The binder covers a surface formed by two loop segments of a DUF192 domain-containing protein from Alphaproteobacteria. One segment presents a tryptophan among mostly polar neighbors, and the other an isoleucine beside a glutamate and a lysine.

The target sequence is: MQRVAVAFVVMLTASLSATAAEVQPLEIVTKSGVHVFSVEMAKTEQERATGLMYRKELAEGRGMLFDFSPEQQVSMWMKNTFIPLDMIFIRSDGRILRIAENTEPHSEKIISSGGLAKGVLEVIGGTARKYGIQAGDRVAHPLFGTR

The starting binder, a helical minibinder of 94 residues, is: DLIERKARLAENLIEFLEELEGMDEEAKEKVIENLREYVRELREMKENGASEEEVKRKIREKKREFLEVLEENGVLEQLLKLVGDYIEYLFSDQ

Predicted structure:
Amino acid sequence: MQRVAVAFVVMLTASLSATAAEVQPLEIVTKSGVHVFSVEMAKTEQERATGLMYRKELAEGRGMLFDFSPEQQVSMWMKNTFIPLDMIFIRSDGRILRIAENTEPHSEKIISSGGLAKGVLEVIGGTARKYGIQAGDRVAHPLFGTR
Amino acid sequence: DLIERKARLAENLIEFLEELEGMDEEAKEKVIENLREYVRELREMKENGASEEEVKRKIREKKREFLEVLEENGVLEQLLKLVGDYIEYLFSDQ
């Protein structure tokens, strides 16, 4: 019963979400240098639940930043996700807490932040290894007050 | 196979709970025990040739039991916030 009522509201917000080609720059400072990404934002509960589901490709240098404000324990999964992803869990101060590399497409295993995260950055699998991105590296983005 | 998918989902949640910090250990054990019983009951139904509709009714019944176990052990809000979408899928018709 409640899902039917939510569906009416979702239809209205879904048409607004269809215009969300908005991307923002995000930078990761590593030992090898500064790496820039163009990220879509997932701010609402619905946007976070969908994430990168059903995407058939994700270009290098693109990603999605999930806003989990305020900082909290976070769980993610690869349900309905066709491409392998690196999941980068980020503390409120912009430091990388943990990275789950090359997550298995379609996997329904629960992937935990392992601590308090304010954001999760999802990028194409293999990105962290390619650029030497590690726990403790700094992410520059307004979500974290670091840009 | 619906039953084996639910069994795998329950096993994944159990594994997650075993590693989860900040949850009362007695509550954790009771939640895990309930999930194991869910799997056992579904597999018994499979062995006994239960119809798809009988299995779906059992899943709905076990969802109510599971949520009651969470509430009785004081972890309902904590787990719904952390893995609520997962719990919905675990006890869904799919």

Every structure and binding effect described here comes from computation, not measurement.

At the start, the binder's first helix lays Leu9 against target Glu108, Asn12 and Glu15 against target Lys109, and Phe16 against target Ile110 and Ser112. Its fourth helix spans both segments, using Leu82, Val83, Tyr86 and Tyr89. Each design mutates the best binder so far, the parent sequence, and is judged against it.

The first design is E26D/R43K/Y86L/Y89M. Binder Glu26 and Arg43 have no lasting contact with the target. Tyr86 lies against target Trp77 and Ile110 and hydrogen bonds to the Glu108 backbone, while Tyr89 meets target Trp77, Lys79 and Glu108, hydrogen bonding to the last. The combination is computed to be strongly unfavorable, and the binder can no longer be placed reliably. Losing the rings and their hydroxyls probably matters more than the conservative changes on the second helix.

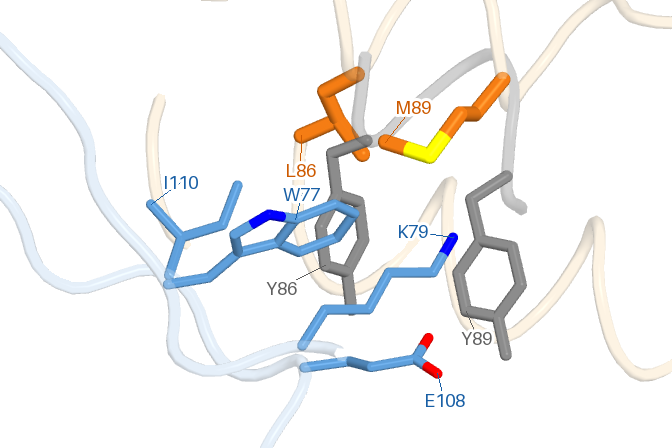
Binder mutations Y86L and Y89M, with old side chains in gray, new ones in orange, and target Trp77, Lys79, Glu108 and Ile110 in blue. Each close-up shows one of several predicted models, with close polar atoms joined by dashes; the text counts only contacts that most of the models share.

L82R/Y86L replaces the same Tyr86 along with binder Leu82, which rests on target Gln73 and Val74 and makes a backbone hydrogen bond to Ser75. This too is computed to be very unfavorable, with no well-defined complex. Suspicion falls on the shared Y86L, since leucine lacks both the reach and the hydroxyl of tyrosine, though the arginine may contribute.

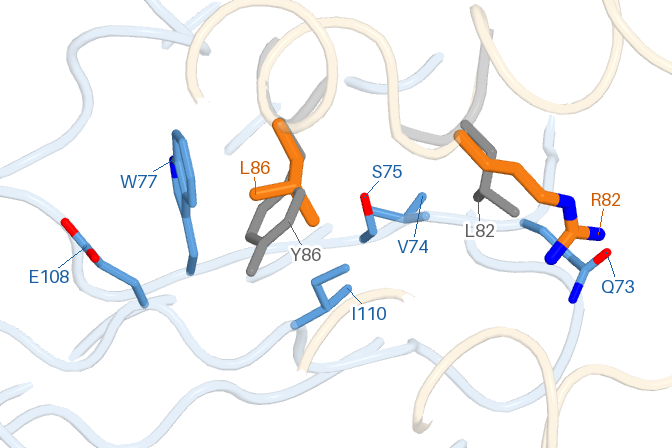
L82R and Y86L laid onto the parent pose, near target Gln73, Val74, Ser75, Trp77 and Ile110.

In N12I/E21S, binder Asn12 starts out against target Lys109, and Glu21, in a binder loop, only grazes target Gln73. The pair is computed to be highly unfavorable, leaving the docking uncertain. A branched, nonpolar isoleucine may be a poor neighbor for this charged stretch of the target, but its effect cannot be separated from the serine's.

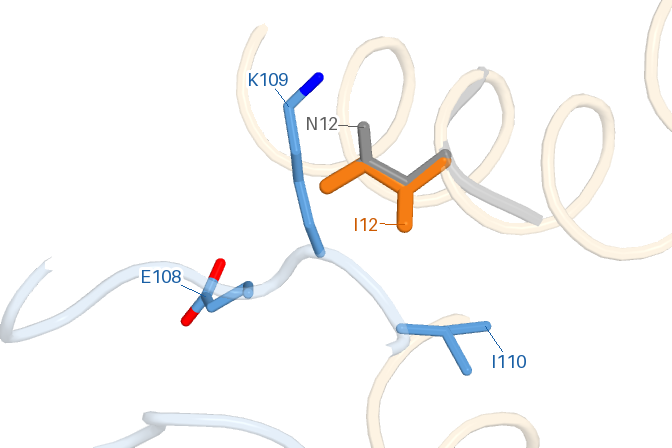
N12I superimposed on the parent pose, with target Glu108, Lys109 and Ile110.

K30E/L82E/D85W returns to Leu82, beside target Gln73 to Ser75. Binder Lys30 is out of contact, and Asp85 just brushes target Ala49 and Trp77. The design is computed to be favorable and becomes the parent sequence. Glu82 stays against target Gln73 and hydrogen bonds to Ser75 and Ser112, while Trp85 lies across target Ser75, Met76 and Trp77. Either could explain the gain: a carboxylate suits serine hydroxyls, and an indole covers surface that a short aspartate hardly reaches.

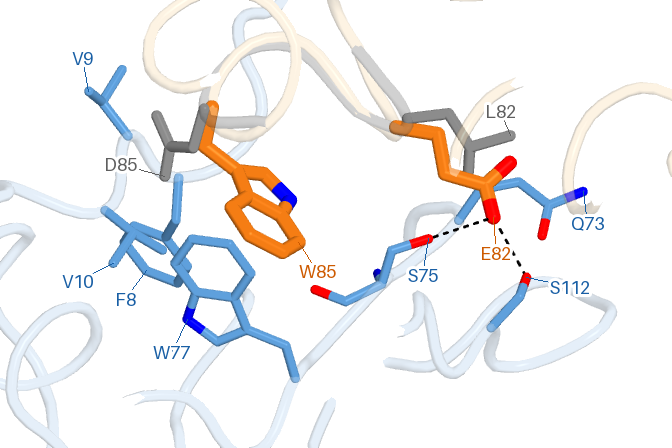
L82E and D85W, with the old binder laid onto the new pose, beside target Gln73, Ser75, Trp77 and Ser112.

N34A/L90A trims binder Asn34 on the second helix and Leu90 on the fourth, neither in steady contact with the target. The effect is computed to be about neutral, and the parent sequence is kept. The alanines find no partner either, suggesting that these side chains matter little to the interface.

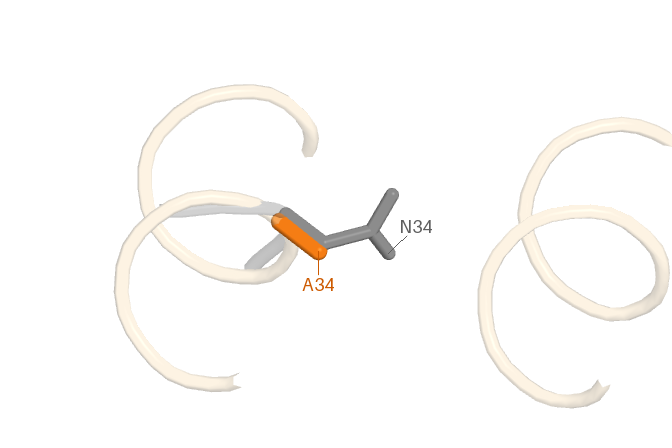
N34A on the binder, with no target residue near enough to draw.

R5E/E21Q/N34A/E68D changes binder Arg5, Glu21, Asn34 and Glu68, none of which consistently touches the target in the parent sequence. Together the mutations are computed to be favorable, and all are carried forward. Glu5 forms a salt bridge with target Lys79, and the other three remain unengaged. The binder also shifts: Glu82 now bonds to target Ser75 through backbone, Trp85 gains a hydrogen bond to that serine, and Tyr89 gives up target Lys79 and its bond to Glu108. Replacing a positive charge with a negative one near a lysine is a plausible cause, though it is not tested alone.

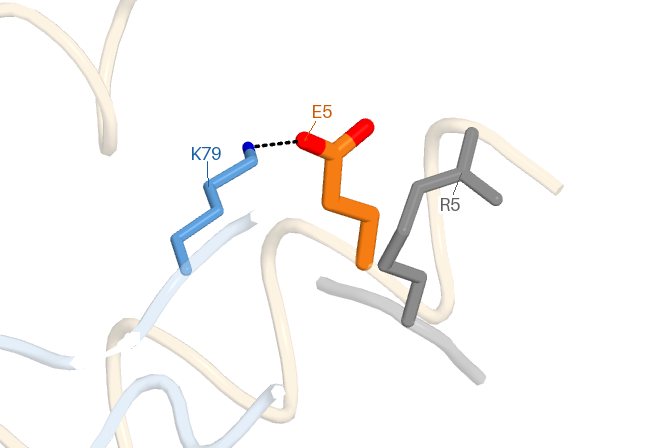
Binder mutation R5E with target Lys79.

Next comes E15A/K56R/Y86A/Y89L. Binder Glu15 pairs with target Lys109, Lys56 is off the interface, Tyr86 spans target Trp77, Glu108 and Ile110, and Tyr89 now leans on Trp77 alone. The result is computed to be strongly unfavorable, and no dependable binding mode emerges. Stripping a salt bridge and both rings probably undermines the two contact helices at once.

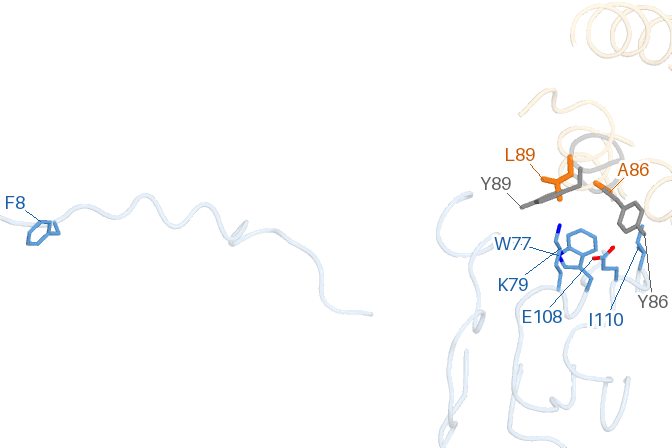
Y86A and Y89L facing target Trp77, Lys79, Glu108 and Ile110.

L9K/F16L alters the binder's first helix, where Leu9 rests on target Glu108 and Phe16 on target Ile110. It is computed to be unfavorable by a wide margin. Lys9 scarcely reaches Glu108 despite their opposite charges, while Leu16 still meets Ile110. The binder moves, restoring the contacts of Tyr89 with target Glu108 and the earlier form of the Glu82 bond to target Ser75, but Val83 leaves target Ile110 and Trp85 loses its hydrogen bond. The original pair may help seat the fourth helix.

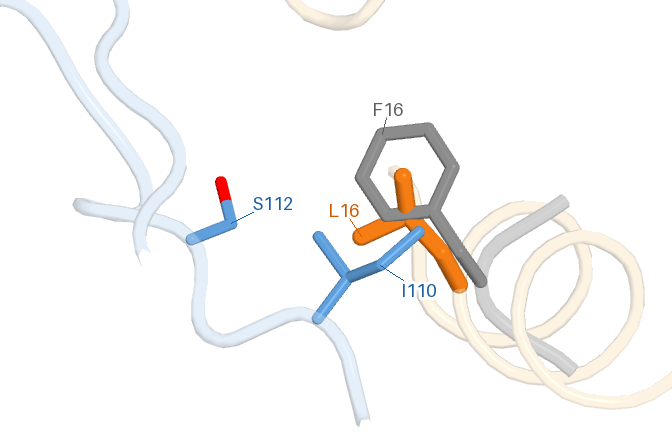
F16L beside target Ile110 and Ser112.

Y89F/L90A removes the hydroxyl from binder Tyr89, which sits on target Trp77, and shortens the noncontacting Leu90. This is computed to be favorable, and both mutations enter the parent sequence. Phe89 keeps the Trp77 contact, Ala90 makes none, and a shift in pose brings binder Leu13 onto target Ile110. The hydroxyl had already lost its bonding partner, so a plain ring may suit the site better. The earlier neutral design containing L90A points toward Y89F, although the background there was different.

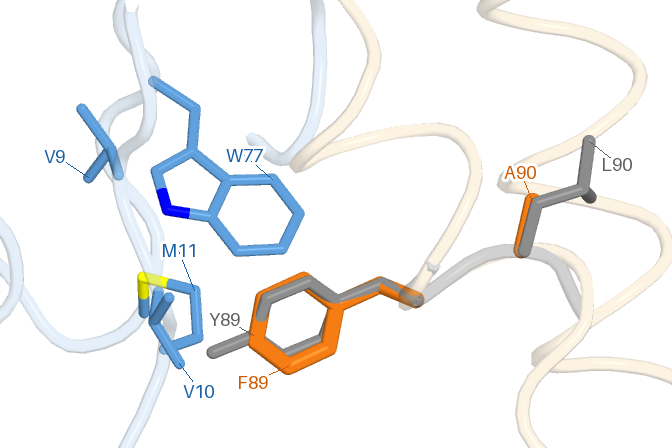
Y89F and L90A, with the old binder laid onto the new pose, near target Val9, Val10, Met11 and Trp77.

E82Y/W85A replaces binder Glu82, which links target Gln73, Ser75 and Ser112, and Trp85, which covers target Ser75 to Trp77. The exchange is computed to be very unfavorable, and the binder's position becomes uncertain. Alanine cannot fill the space of an indole, and tyrosine probably fits poorly where the carboxylate sat.

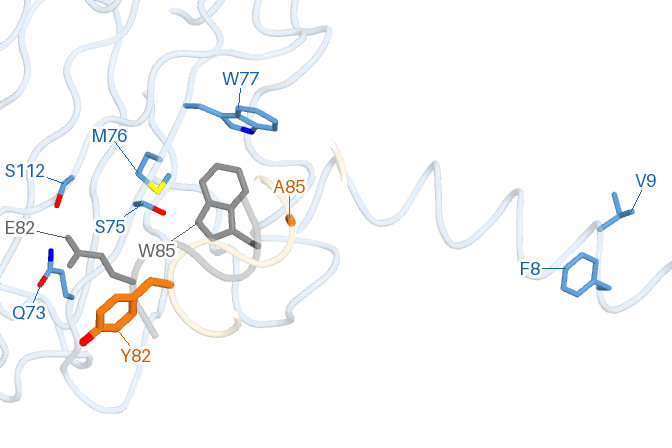
E82Y and W85A with target Gln73, Ser75, Met76, Trp77 and Ser112.

In K81L/F89M, the outgoing binder residues are Lys81, which skims target Gln73, and Phe89, on target Trp77. The design is computed to be unfavorable, though less severely than the preceding one. Leu81 skims Gln73 much as the lysine did, but Met89 makes only glancing contact with Trp77. A flexible thioether seems a poorer partner for that indole than a flat ring.

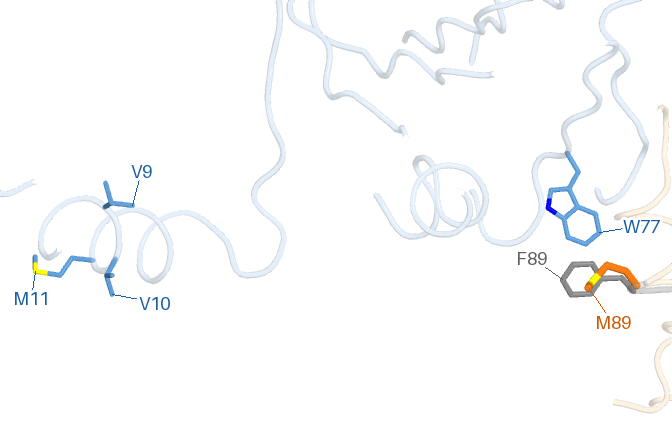
F89M near target Trp77, Val9, Val10 and Met11.

E77Y/W85G changes the binder's own Glu77, which has no stable target partner, and takes away the Trp85 side chain lying along target Ser75 to Trp77. The outcome is computed to be strongly unfavorable. Neither new residue engages the target, and the binder shifts so that Leu13 leaves target Ile110. The lost indole is the likely cause, and glycine may also loosen the helix.

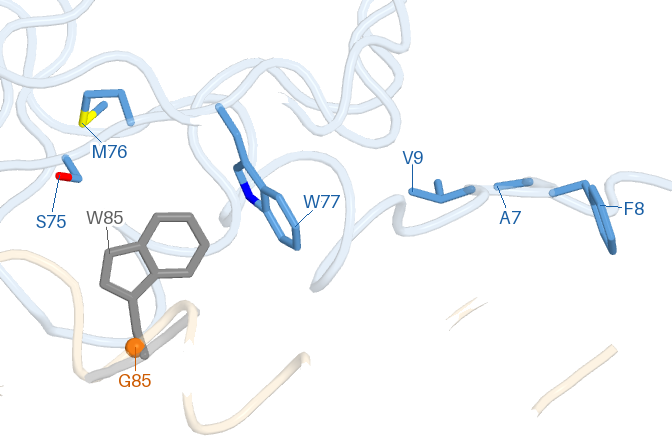
W85G opposite target Ser75, Met76 and Trp77.

V83A/W85A/Y86F/F89L runs along the contact face of the binder's fourth helix. Val83 touches target Ile110, Trp85 and Phe89 touch target Trp77, and Tyr86 touches both. These mutations are computed to be highly unfavorable and yield no convincing complex. Much of the packing surface disappears together, so the result cannot tell us what the Tyr86 hydroxyl alone is worth.

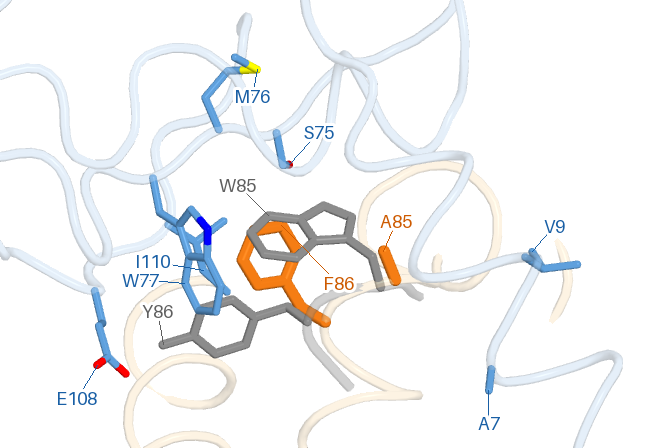
W85A and Y86F with target Ser75, Met76, Trp77, Glu108 and Ile110.

K81Q/W85A pairs a change at binder Lys81, at the fringe of target Gln73, with removal of the indole over target Ser75 to Trp77. It is computed to be very unfavorable. Gln81 keeps the same faint contact, whereas Ala85 no longer reaches the target and binder Leu13 slips off target Ile110 as the pose changes. With so little altered at position 81, this is the clearest suggestion that Trp85 supports the interface.

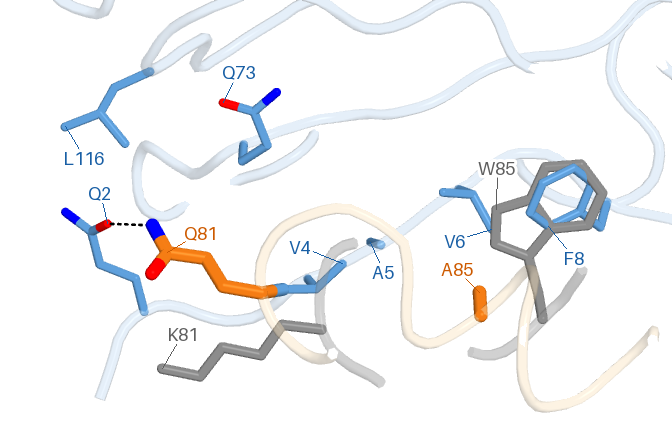
W85A and K81Q, with target residues including Val4, Phe8, Gln73 and Leu116.

With K81Y/E82F/F89G, rings replace binder Lys81 and Glu82 near target Gln73, and Phe89 on target Trp77 loses its side chain. The set is computed to be strongly unfavorable, with no trustworthy placement. Phenylalanine cannot reproduce the glutamate's bond to target Ser112, and glycine offers Trp77 almost nothing, so rings added elsewhere apparently do not compensate.

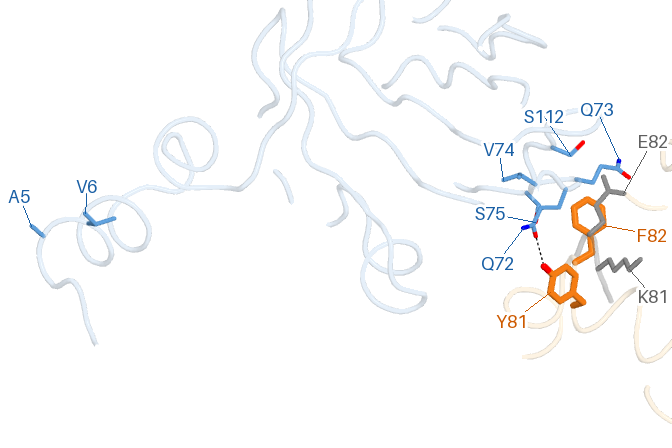
E82F and K81Y beside target Gln72, Gln73, Val74, Ser75 and Ser112.

E65Q/E77Y/W85A mutates binder Glu65 and Glu77, both free of steady target contact, and again Trp85, the partner of target Ser75, Met76 and Trp77. The change is computed to be highly unfavorable, and the docking is unresolved. That agrees with the other designs that remove the indole, whatever accompanies its loss.

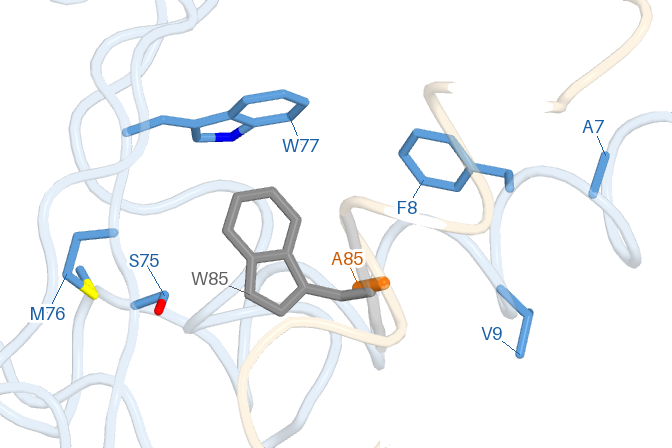
W85A across from target Ser75, Met76 and Trp77.

K81L/Y86D changes binder Lys81, lightly touching target Gln73, and Tyr86, set against target Trp77 and Ile110 and bonded to the Glu108 backbone. This is computed to be unfavorable to a large degree, and the binder finds no clear seat. A short, charged aspartate is probably costly to bury against those nonpolar side chains, especially near an acidic one.

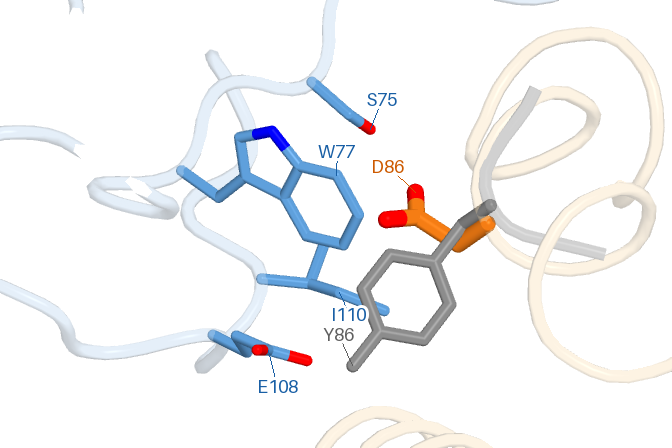
Y86D among target Ser75, Trp77, Glu108 and Ile110.

W85I/F89I puts isoleucine in place of binder Trp85 and Phe89, both of which contact target Trp77. The pair is computed to be strongly unfavorable, again without a reliable complex. Hydrophobicity alone appears insufficient, as isoleucine has neither a flat face nor a side-chain hydrogen bond donor.

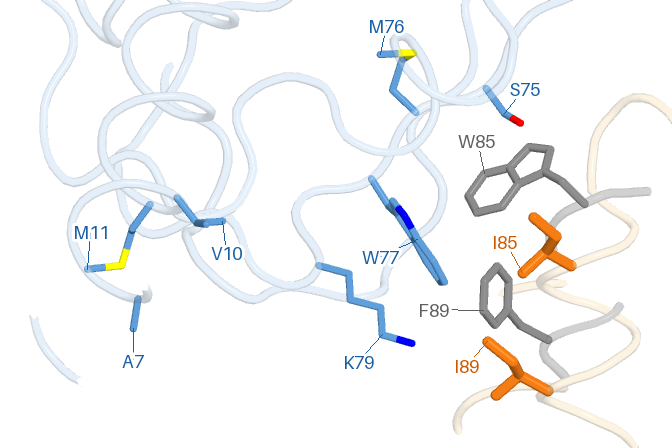
W85I and F89I with target Ser75, Met76, Trp77 and Lys79.

The best design overall is the one produced by Y89F/L90A. It carries R5E/E21Q/K30E/N34A/E68D/L82E/D85W/Y89F/L90A, is computed to be far more favorable than the start, and has a confidently predicted interface.

Its sequence is: DLIEEKARLAENLIEFLEELQGMDEEAKEEVIEALREYVRELREMKENGASEEEVKRKIREKKREFLDVLEENGVLEQLLKEVGWYIEFAFSDQ

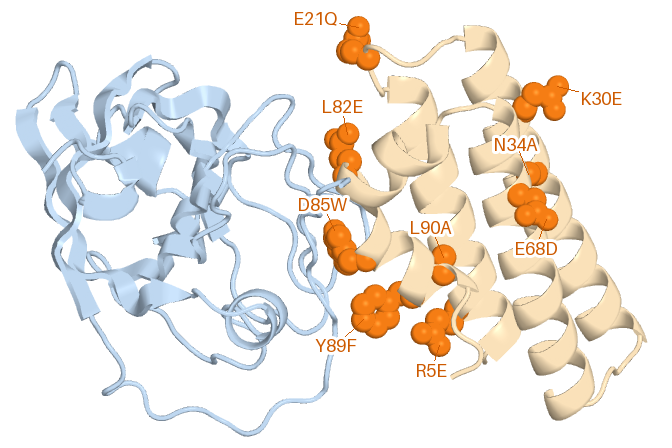
The whole final complex, with the target in pale blue, the binder in pale orange and side chains that differ from the start as orange spheres.

Against this target, the predictions favor an aromatic face on the binder's fourth helix, gathered around target Trp77. That means tryptophan at 85 to cover target Ser75 to Trp77, tyrosine at 86 to span Trp77 and Ile110 while bonding to the Glu108 backbone, and phenylalanine at 89. Beside them, glutamate at 82 suits the polar patch of target Gln73, Ser75 and Ser112.

They also favor keeping nonpolar binder Leu13, Phe16 and Val83 around target Ile110, and Leu9 against target Glu108. Polar partners complete the final model: binder Arg8 and Glu15 form salt bridges with target Glu108 and Lys109, respectively, and binder Asn12 bonds to the Glu108 backbone. Glutamate at binder position 5 may help, although its bridge to target Lys79 is not among the final contacts.

The changes to avoid, as predicted, are small or aliphatic residues at 85, 86 and 89, aspartate at 86, and, more tentatively, aromatics or arginine at 82 and disturbance of 9, 12 and 16. Because every mutation came with others, these preferences are firmest where they recur, at the three aromatic positions facing target Trp77.